# Fitting a minibinder to the loops of an aldose epimerase

A site built mostly from loops poses a mixed chemical problem. Nonpolar side chains lie beside charged ones and exposed backbone, so a binder has to cover greasy surface without leaving polar groups unpartnered. Our target, an aldose epimerase from Bacteroidota, presents such a site.

Target sequence: MIYLENTELKIAIAEKGAELQQVFNKETQLDYLWSGDPVFWGKKSPVLFPIVGTLKNNQFSHNGETYSLSRHGFARDKNFKLTESSPNRVCLTLDADAETLAQYPFLFRFSIVYEINKNKLSCSYQITNIDVKPLYFSVGAHPAFKVPLEDHYPFNNYYLEFDQSELAGRWPITAEGLIDENPVPFFQSNNRINLSKELFYGDALVFKQLDSSSIRLCNDQSQHGFTFSWAEFPYMGIWSAKDASFVCLEPWCGIADSVNATGELREKEGMMLLTPGQNTHRTWTIELY

Starting binder, 63 residues: VEIEFKNRDALIYFLARYLEVHGYPQYGDTVPEIERLLSGYSDEELEELLAYIKAVIDVFNDR

A model of the two together, with the target as the first chain:
């Protein structure tokens, strides 16, 4: 377990999957992260790499070869190495090895940087192509935030407030975890989702091309909440397990296979591309009040 | 999934919560009712039920 702490925040991170385990604000005395109660869902903030969501038949093809890769990829199940540490910043790194190459034939370095400043936590995904060929990947966040933040409020006292009005439809998910062909209406020039347990009985809410880059968790009877911000993540998932006391806010650089997916990696919607030696990064931030 | 229990009562409470939340009416409708039923189980019966529930949890946790 790795810890980050300043005067306002206490953060815990597991080496397994570089997964956030605790996000505590010492000023509000609140836990912001889901407990991981296995009765409902045993994870807290899994990191999604080198794919987001499900591949059709749990496999992809690349250059005539077929590879098996399970939902959300393997990074969440691997032990990361602590490669940098300071009072307010840690870097955890996963390098390609024989086991990853058997499922994903690319030499990569994947680093996750957690940083705290006052009441803000940021998480940066850094991907480097150390192979001699082009590297195709997805990366995504899956943090589960506790709702209600204060246990005496009901779940439905809370709402998600987007930073601008939205028109996006939601993309239904099949029983196999694939994205359906067509969106259904969801936003109608509004900027709020009122939270109810029933929203998630069918599966996650999946959005493409949101205009917003931040979401607030709000309760009109409380001064406590958060602002969750992201940049350069084309897709957003919003999810909870049935009747669970959390909401996941999931910015993705990538998306599950559609029902029409060919299985060919370079043709997959939402894949990121790195040329040999190239790197990239994507960051989300949460302000906890 | 790895789950540690302090004692037999903690295991029974976990199983009862799971069965209640996920709708296994053959065990009862409330946590106390299910706990009373499971208190009569042998340690082997509880471990078999736990193994089943862990397998179901592992499939769901892929979400």
């Amino acid at each position: 377990m790795i810890y980050l702490e300043n005067t306002e925040l206490k953060i815990a991170i597991a080496e397994k999957g570089a997964e956030l385990q605790q996000v505590f604000n010492k000023e509000t005395q609140l836990d912001y992260l889901w407990s991981g109660d296995p009765v409902f869902w045993g994870k807290k903030s899994p990191v999604l790499f080198p794919i987001v969501g499900t591949l059709k038949n749990n496999q992809f093809s690349h250059n005539g070869e077929t590879y098996s890769l399970s939902r959300h990829g393997f990074a969440r199940d691997k032990n990361f190495k602590l490669t940098e540490s300071s009072p307010n910043r840690v870097c955890l790194t996963l390098d390609a090895d024989a086991e990853t190459l058997a499922q994903y034939p690319f030499l990569f370095r994947f680093s996750i940087v957690y940083e705290i400043n006052k009441n803000k936590l940021s998480c940066s995904y850094q991907i480097t192509n150390i192979d001699v060929k082009p590297l195709y990947f997805s990366v995504g966040a899956h943090p589960a935030f506790k709702v209600p933040l204060e246990d005496h409020y009901p779940f439905n006292n809370y709402y998600l407030e987007f930073d601008q009005s939205e028109l996006a439809g939601r993309w239904p998910i099949t029983a196999e975890g694939l994205i359906d062909e067509n969106p259904v209406p969801f936003f109608q020039s509004n900027n709020r989702i009122n939270l109810s347990k029933e929203l998630f009985y069918g599966d996650a809410l999946v959005f493409k091309q949101l205009d917003s880059s931040s979401i607030r968790l709000c309760n009109d009877q409380s001064q406590h909440g958060f602002t969750f911000s992201w940049a350069e993540f084309p897709y957003m998932g919003i999810w909870s397990a049935k009747d669970a006391s959390f909401v996941c806010l999931e910015p993705w650089c990538g998306i599950a296979d559609s029902v029409n997916a060919t299985g060919e990696l370079r043709e997959k919607e939402g894949m990121m591309l790195l040329t040999p030696g190239q790197n990239t990064h994507r960051t989300w931030t949460i302000e906890l009040y | 999934v790895e789950i540690e229990f302090k004692n037999r009562d903690a295991l029974i409470y976990f199983l009862a919560r799971y069965l209640e939340v996920h709708g296994y009416p053959q065990y009862g409708d409330t946590v106390p009712e299910i706990e009373r039923l499971l208190s009569g189980y042998s340690d082997e019966e509880l471990e078999e039920l736990l193994a089943y529930i862990k397998a179901v949890i592992d499939v769901f946790n892929d979400r």

Nothing here has been assayed; all structures and effects on binding are a model's predictions.

At the start, the binder's first helix lies against the target loop running from D37 to K43. Its third helix and C-terminus meet the same loop and extend toward target R71, R76, D203 and W239. Each design is compared with the template, meaning the best design so far.

## Design 1: I to W at position 57

This edit is predicted to be deleterious. Binder I57, in the third helix, rests against target P38, an aliphatic side chain on a nonpolar ring. With tryptophan, the model cannot place the binder reliably. The indole may be too bulky, but there are no dependable contacts to confirm that. The template keeps I57.

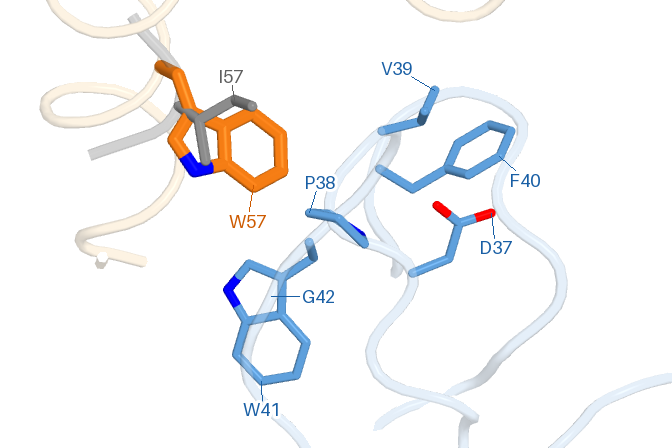
I to W at position 57 beside target D37 through G42, with the old side chain gray, the new one orange and target residues blue. Here and below, any dashes link polar atoms that lie close in one sampled model; a bond that most other predictions lack is treated as absent in the text.

## Design 2: N to F at position 61

The predicted effect is neutral. Binder N61, in the third helix, hydrogen-bonds to the backbone of target G42, whereas phenylalanine only grazes target W41. Binder F60 also loses its packing, while binder R63 gains contacts with target W41 and R76. These losses and gains may offset each other. The edit is not carried forward.

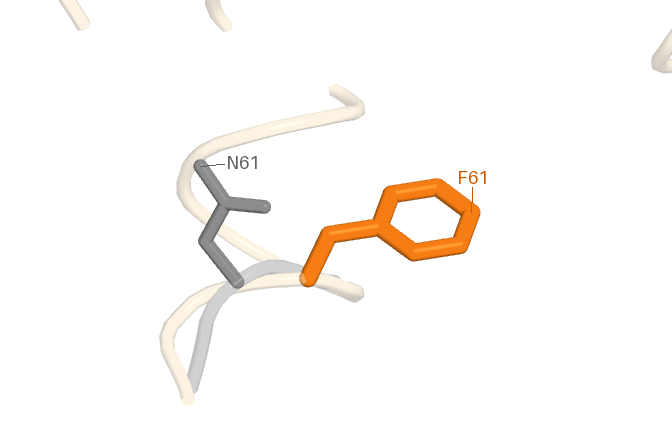
N to F at position 61, with the old binder superimposed on the new pose.

## Design 3: Y to L at position 18 and D to H at position 62

Together, these edits are predicted to be strongly deleterious. In the template, Y18 of the first helix lies against target V39, and D62 of the third forms a salt bridge with target R76. The variant has no trustworthy pose. Removing a negative charge beside target arginines is a plausible cause, although neither edit is tested alone. Both are dropped.

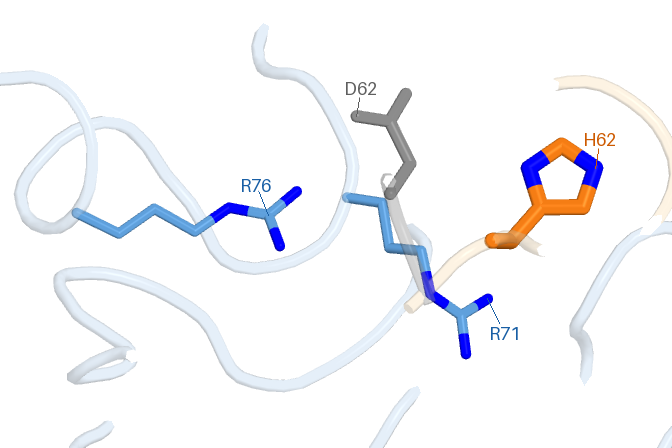
D to H at position 62, with target R71 and R76.

## Design 4: I to L at position 3 and F to M at position 60

This pair is predicted to be strongly beneficial. Leucine, in the binder's N-terminal loop, touches target P38 as isoleucine does. Methionine, in the third helix, keeps phenylalanine's target partners W41, W239 and A241, while the backbone of binder D62 loses its hydrogen bond to target R71.

The contacts do not explain the gain. Flexible methionine may settle better among the tryptophans, or leucine may suit the proline better, but we cannot separate the two. This design becomes the template.

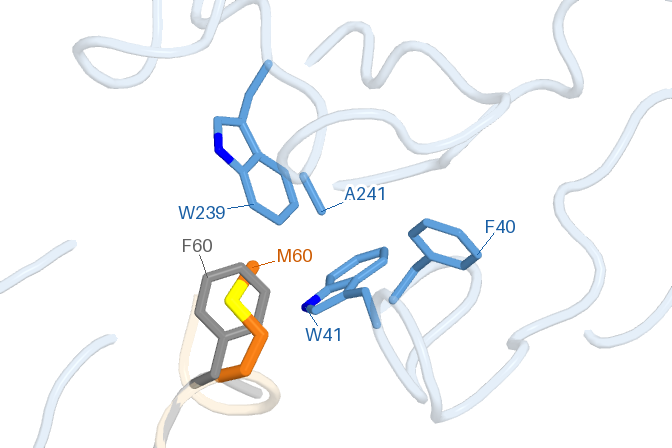
F to M at position 60, among target F40, W41, W239 and A241.

## Design 5: M to W at position 60

Tryptophan here is predicted to be strongly deleterious. It keeps contact with target A241 and hydrogen-bonds to the backbone of F40, but gives up methionine's packing against W41 and W239. The large, rigid ring probably fits this space poorly, and a new hydrogen bond need not repay lost nonpolar contact. M60 stays.

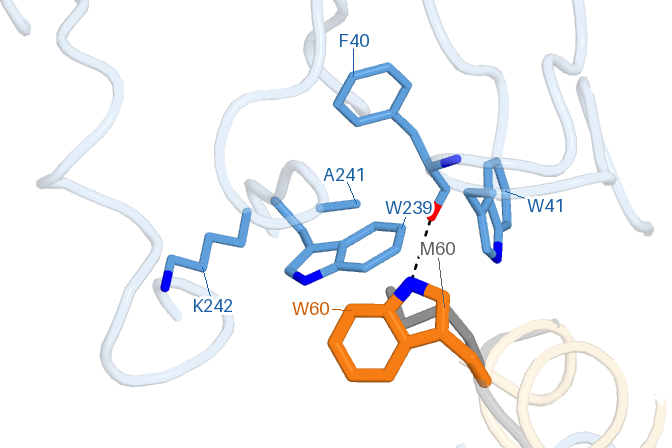
M to W at position 60, with target F40, W41, W239, A241 and K242.

## Design 6: R to Y at position 63

This edit to the binder's last residue is predicted to be beneficial. Arginine forms a salt bridge with target D203 but also puts positive charge near target R71. Tyrosine lies against R71 and W239, and binder D62 now touches R71 too. Relief of repulsion, with a ring to pack against the arginine, seems to outweigh the lost salt bridge. Y63 enters the template.

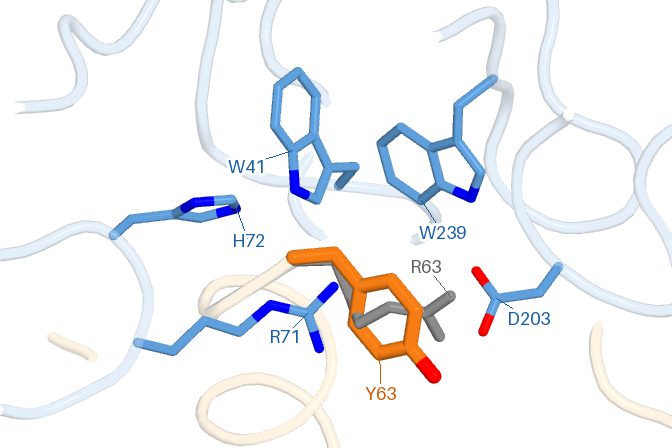
R to Y at position 63, surrounded by target W41, R71, H72, D203 and W239.

## Design 7: V to A at position 21

Shortening this first-helix side chain is predicted to be neutral. Valine touches target V39 and F40, while alanine reaches only F40. The V39 contact apparently adds little, perhaps because binder F14 and R17 also cover that residue. The template retains valine.

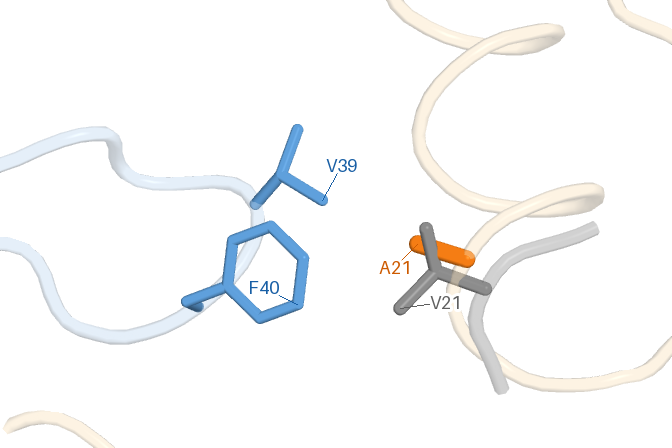
V to A at position 21, next to target V39 and F40.

## Design 8: N to S at position 61

Serine is predicted to be deleterious. The hydrogen bond from asparagine to the backbone of target G42 disappears, and residue 61 instead bonds through its own backbone to target R76. Binder D62 also stops packing against target R71. Serine may be too short to reach G42, but design 2 loses that bond without penalty, so the surrounding adjustments probably matter too. N61 remains.

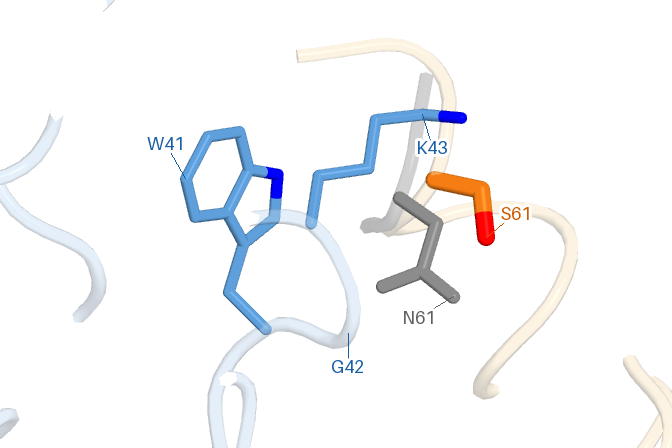
N to S at position 61, near target W41, G42 and K43.

## Design 9: Y to F at position 18

Removing the hydroxyl is predicted to be beneficial. Tyrosine rests on target V39, whereas phenylalanine hardly reaches it. Elsewhere, binder M60 exchanges target W41 for F40, and binder Y63 gains packing against target D203. The local contact does not account for the improvement, which may come from a small shift in how the binder sits. F18 is carried forward.

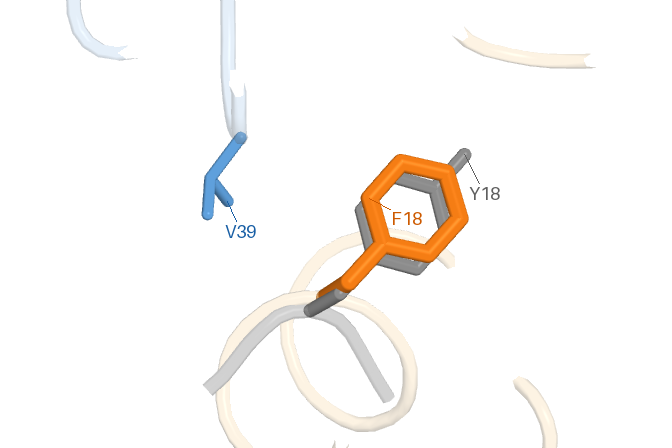
Y to F at position 18, beside target V39.

## Design 10: R to I at position 17

The edit is predicted to be strongly deleterious. Binder R17, in the first helix, pairs its charge with target D37 and also leans on V39. Isoleucine preserves the V39 contact but cannot form the salt bridge, which points to the charge pair as the valuable part. The template is unchanged.

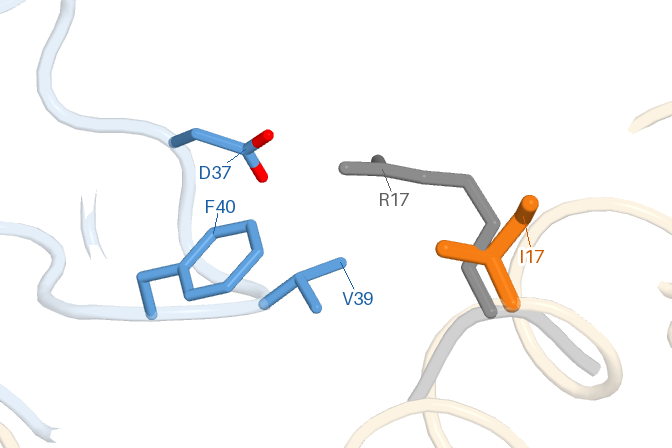
R to I at position 17, with target D37, V39 and F40.

## Design 11: I to W at position 57

On the current template, this edit is again predicted to be deleterious. Tryptophan trades isoleucine's packing on target P38 for a hydrogen bond to that residue's backbone, and binder L3 loses P38 as well. New contacts with target G42 and K43 apparently do not make up for uncovering the proline. I57 is kept.

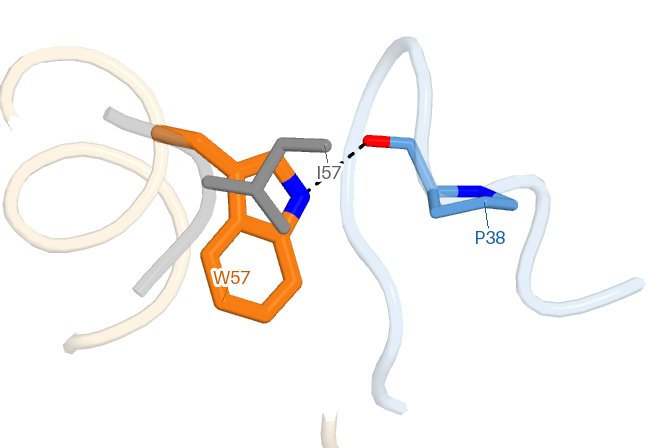
I to W at position 57, beside target P38.

## Design 12: I to L at position 57

This swap of isomers is predicted to be strongly deleterious. Where isoleucine sits against target P38, leucine only brushes P38 and V39. The side chains match in size but branch at different carbons, so shape is the likely issue. Even a conservative edit can be costly, and this one is discarded.

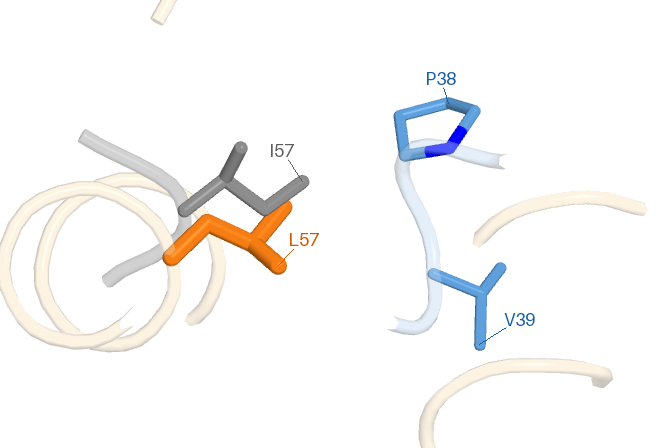
I to L at position 57, with target P38 and V39.

## Design 13: R to L at position 17 and N to S at position 61

The combination is predicted to be strongly deleterious. Leucine keeps target V39 but loses the salt bridge to D37. Serine gives up target G42 and bonds through its backbone to K43. Designs 8 and 10 suggest that both edits may contribute, and neither is retained.

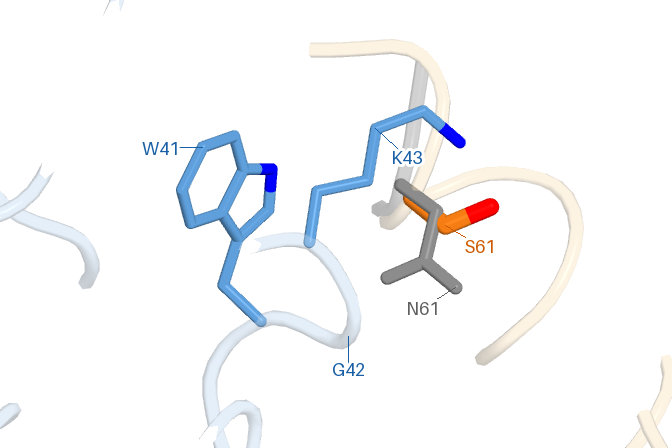
N to S at position 61, alongside target W41, G42 and K43.

## Design 14: V to N at position 21 and N to H at position 61

These edits are predicted to be strongly deleterious. At 21, asparagine touches target F40 but not V39. Histidine at 61 keeps the bond to target G42 and spreads over P38 and W41, while binder I57 loses P38 and binder M60 loses F40. Histidine may displace its neighbours, though a polar group at 21 could also be costly. The template stands.

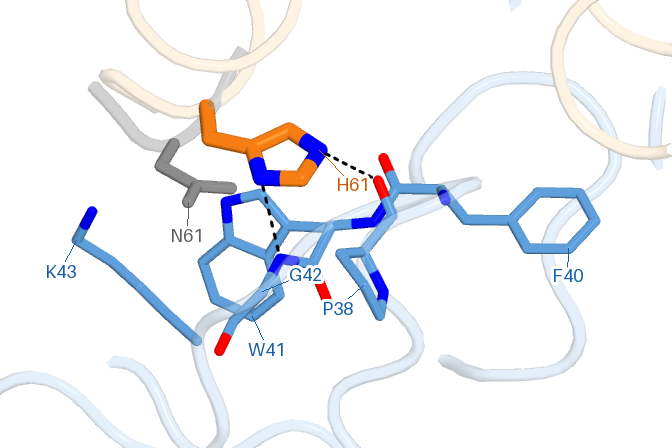
N to H at position 61, with target P38 and F40 through K43.

## Design 15: N to E at position 61 and Y to E at position 63

The paired glutamates are predicted to be strongly deleterious. Binder E61 still contacts target G42. E63 gains a salt bridge with target R71 but sits close to the like-charged D203, to which the template's tyrosine hydrogen-bonds. This mirrors the conflict seen with arginine at 63 and may explain the loss, although E61 could share responsibility. Neither edit is kept.

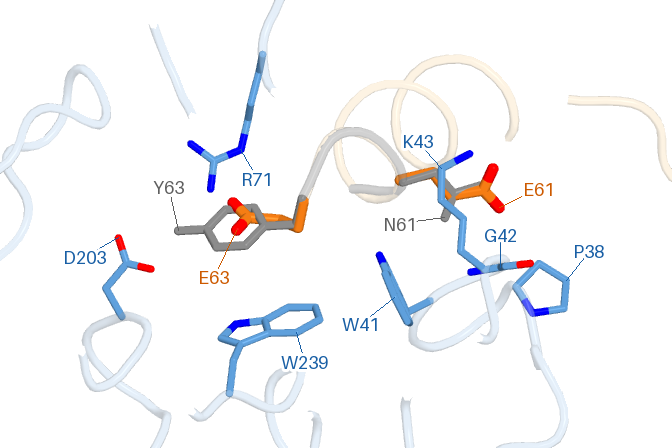
N to E at position 61 and Y to E at position 63, with target residues including G42, R71, D203 and W239.

## Design 16: F to M at position 14 and V to Y at position 21

This design is predicted to be strongly deleterious. Binder F14, in the first helix, covers target P38 and V39, whereas methionine scarcely meets V39. Tyrosine keeps valine's partners and adds target K242. Losing the ring at 14 is a plausible cause, but the added bulk at 21 cannot be excluded. Both edits are set aside.

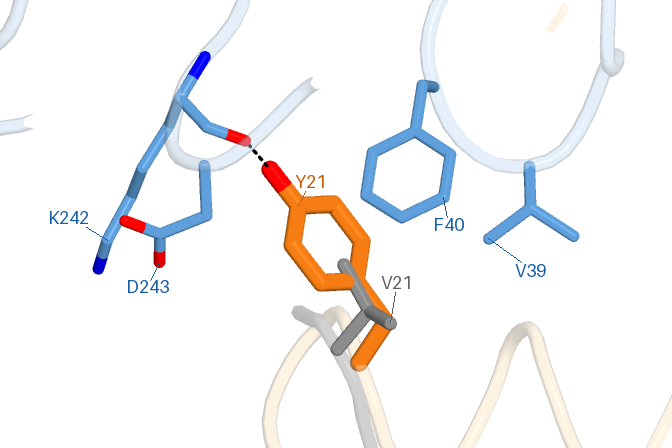
V to Y at position 21, with target V39, F40, K242 and D243.

## The final design

The best overall is design 9, which is predicted to bind far better than the start. It carries I to L at position 3, Y to F at position 18, F to M at position 60 and R to Y at position 63.

Final sequence: VELEFKNRDALIYFLARFLEVHGYPQYGDTVPEIERLLSGYSDEELEELLAYIKAVIDVMNDY

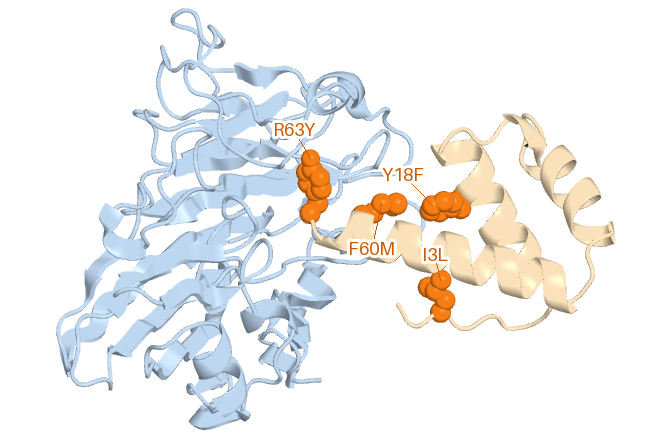
The final complex, with the target pale blue, the binder pale orange and side chains that differ from the start as orange spheres.

## What this target wants from a binder

The predictions favor well-shaped nonpolar cover for target P38 and V39, supplied by binder L3, F14 and I57, with arginine at 17 to pair with target D37. They prefer phenylalanine to tyrosine at 18 and accept valine or alanine at 21. Binder H22 hydrogen-bonds to the backbone of target V39 but is never varied.

Toward the binder's C-terminus, they favor methionine at 60, whose advantage over phenylalanine is seen only alongside L3. Asparagine at 61 suits the target backbone, although phenylalanine is tolerated, and aspartate at 62 pairs with target R76. Position 63 lies between the opposite charges of target R71 and D203, where uncharged tyrosine fares best.

The predictions argue against tryptophan at 57 or 60, leucine at 57, serine at 61, an aliphatic replacement at 17 and, probably, either charge at 63.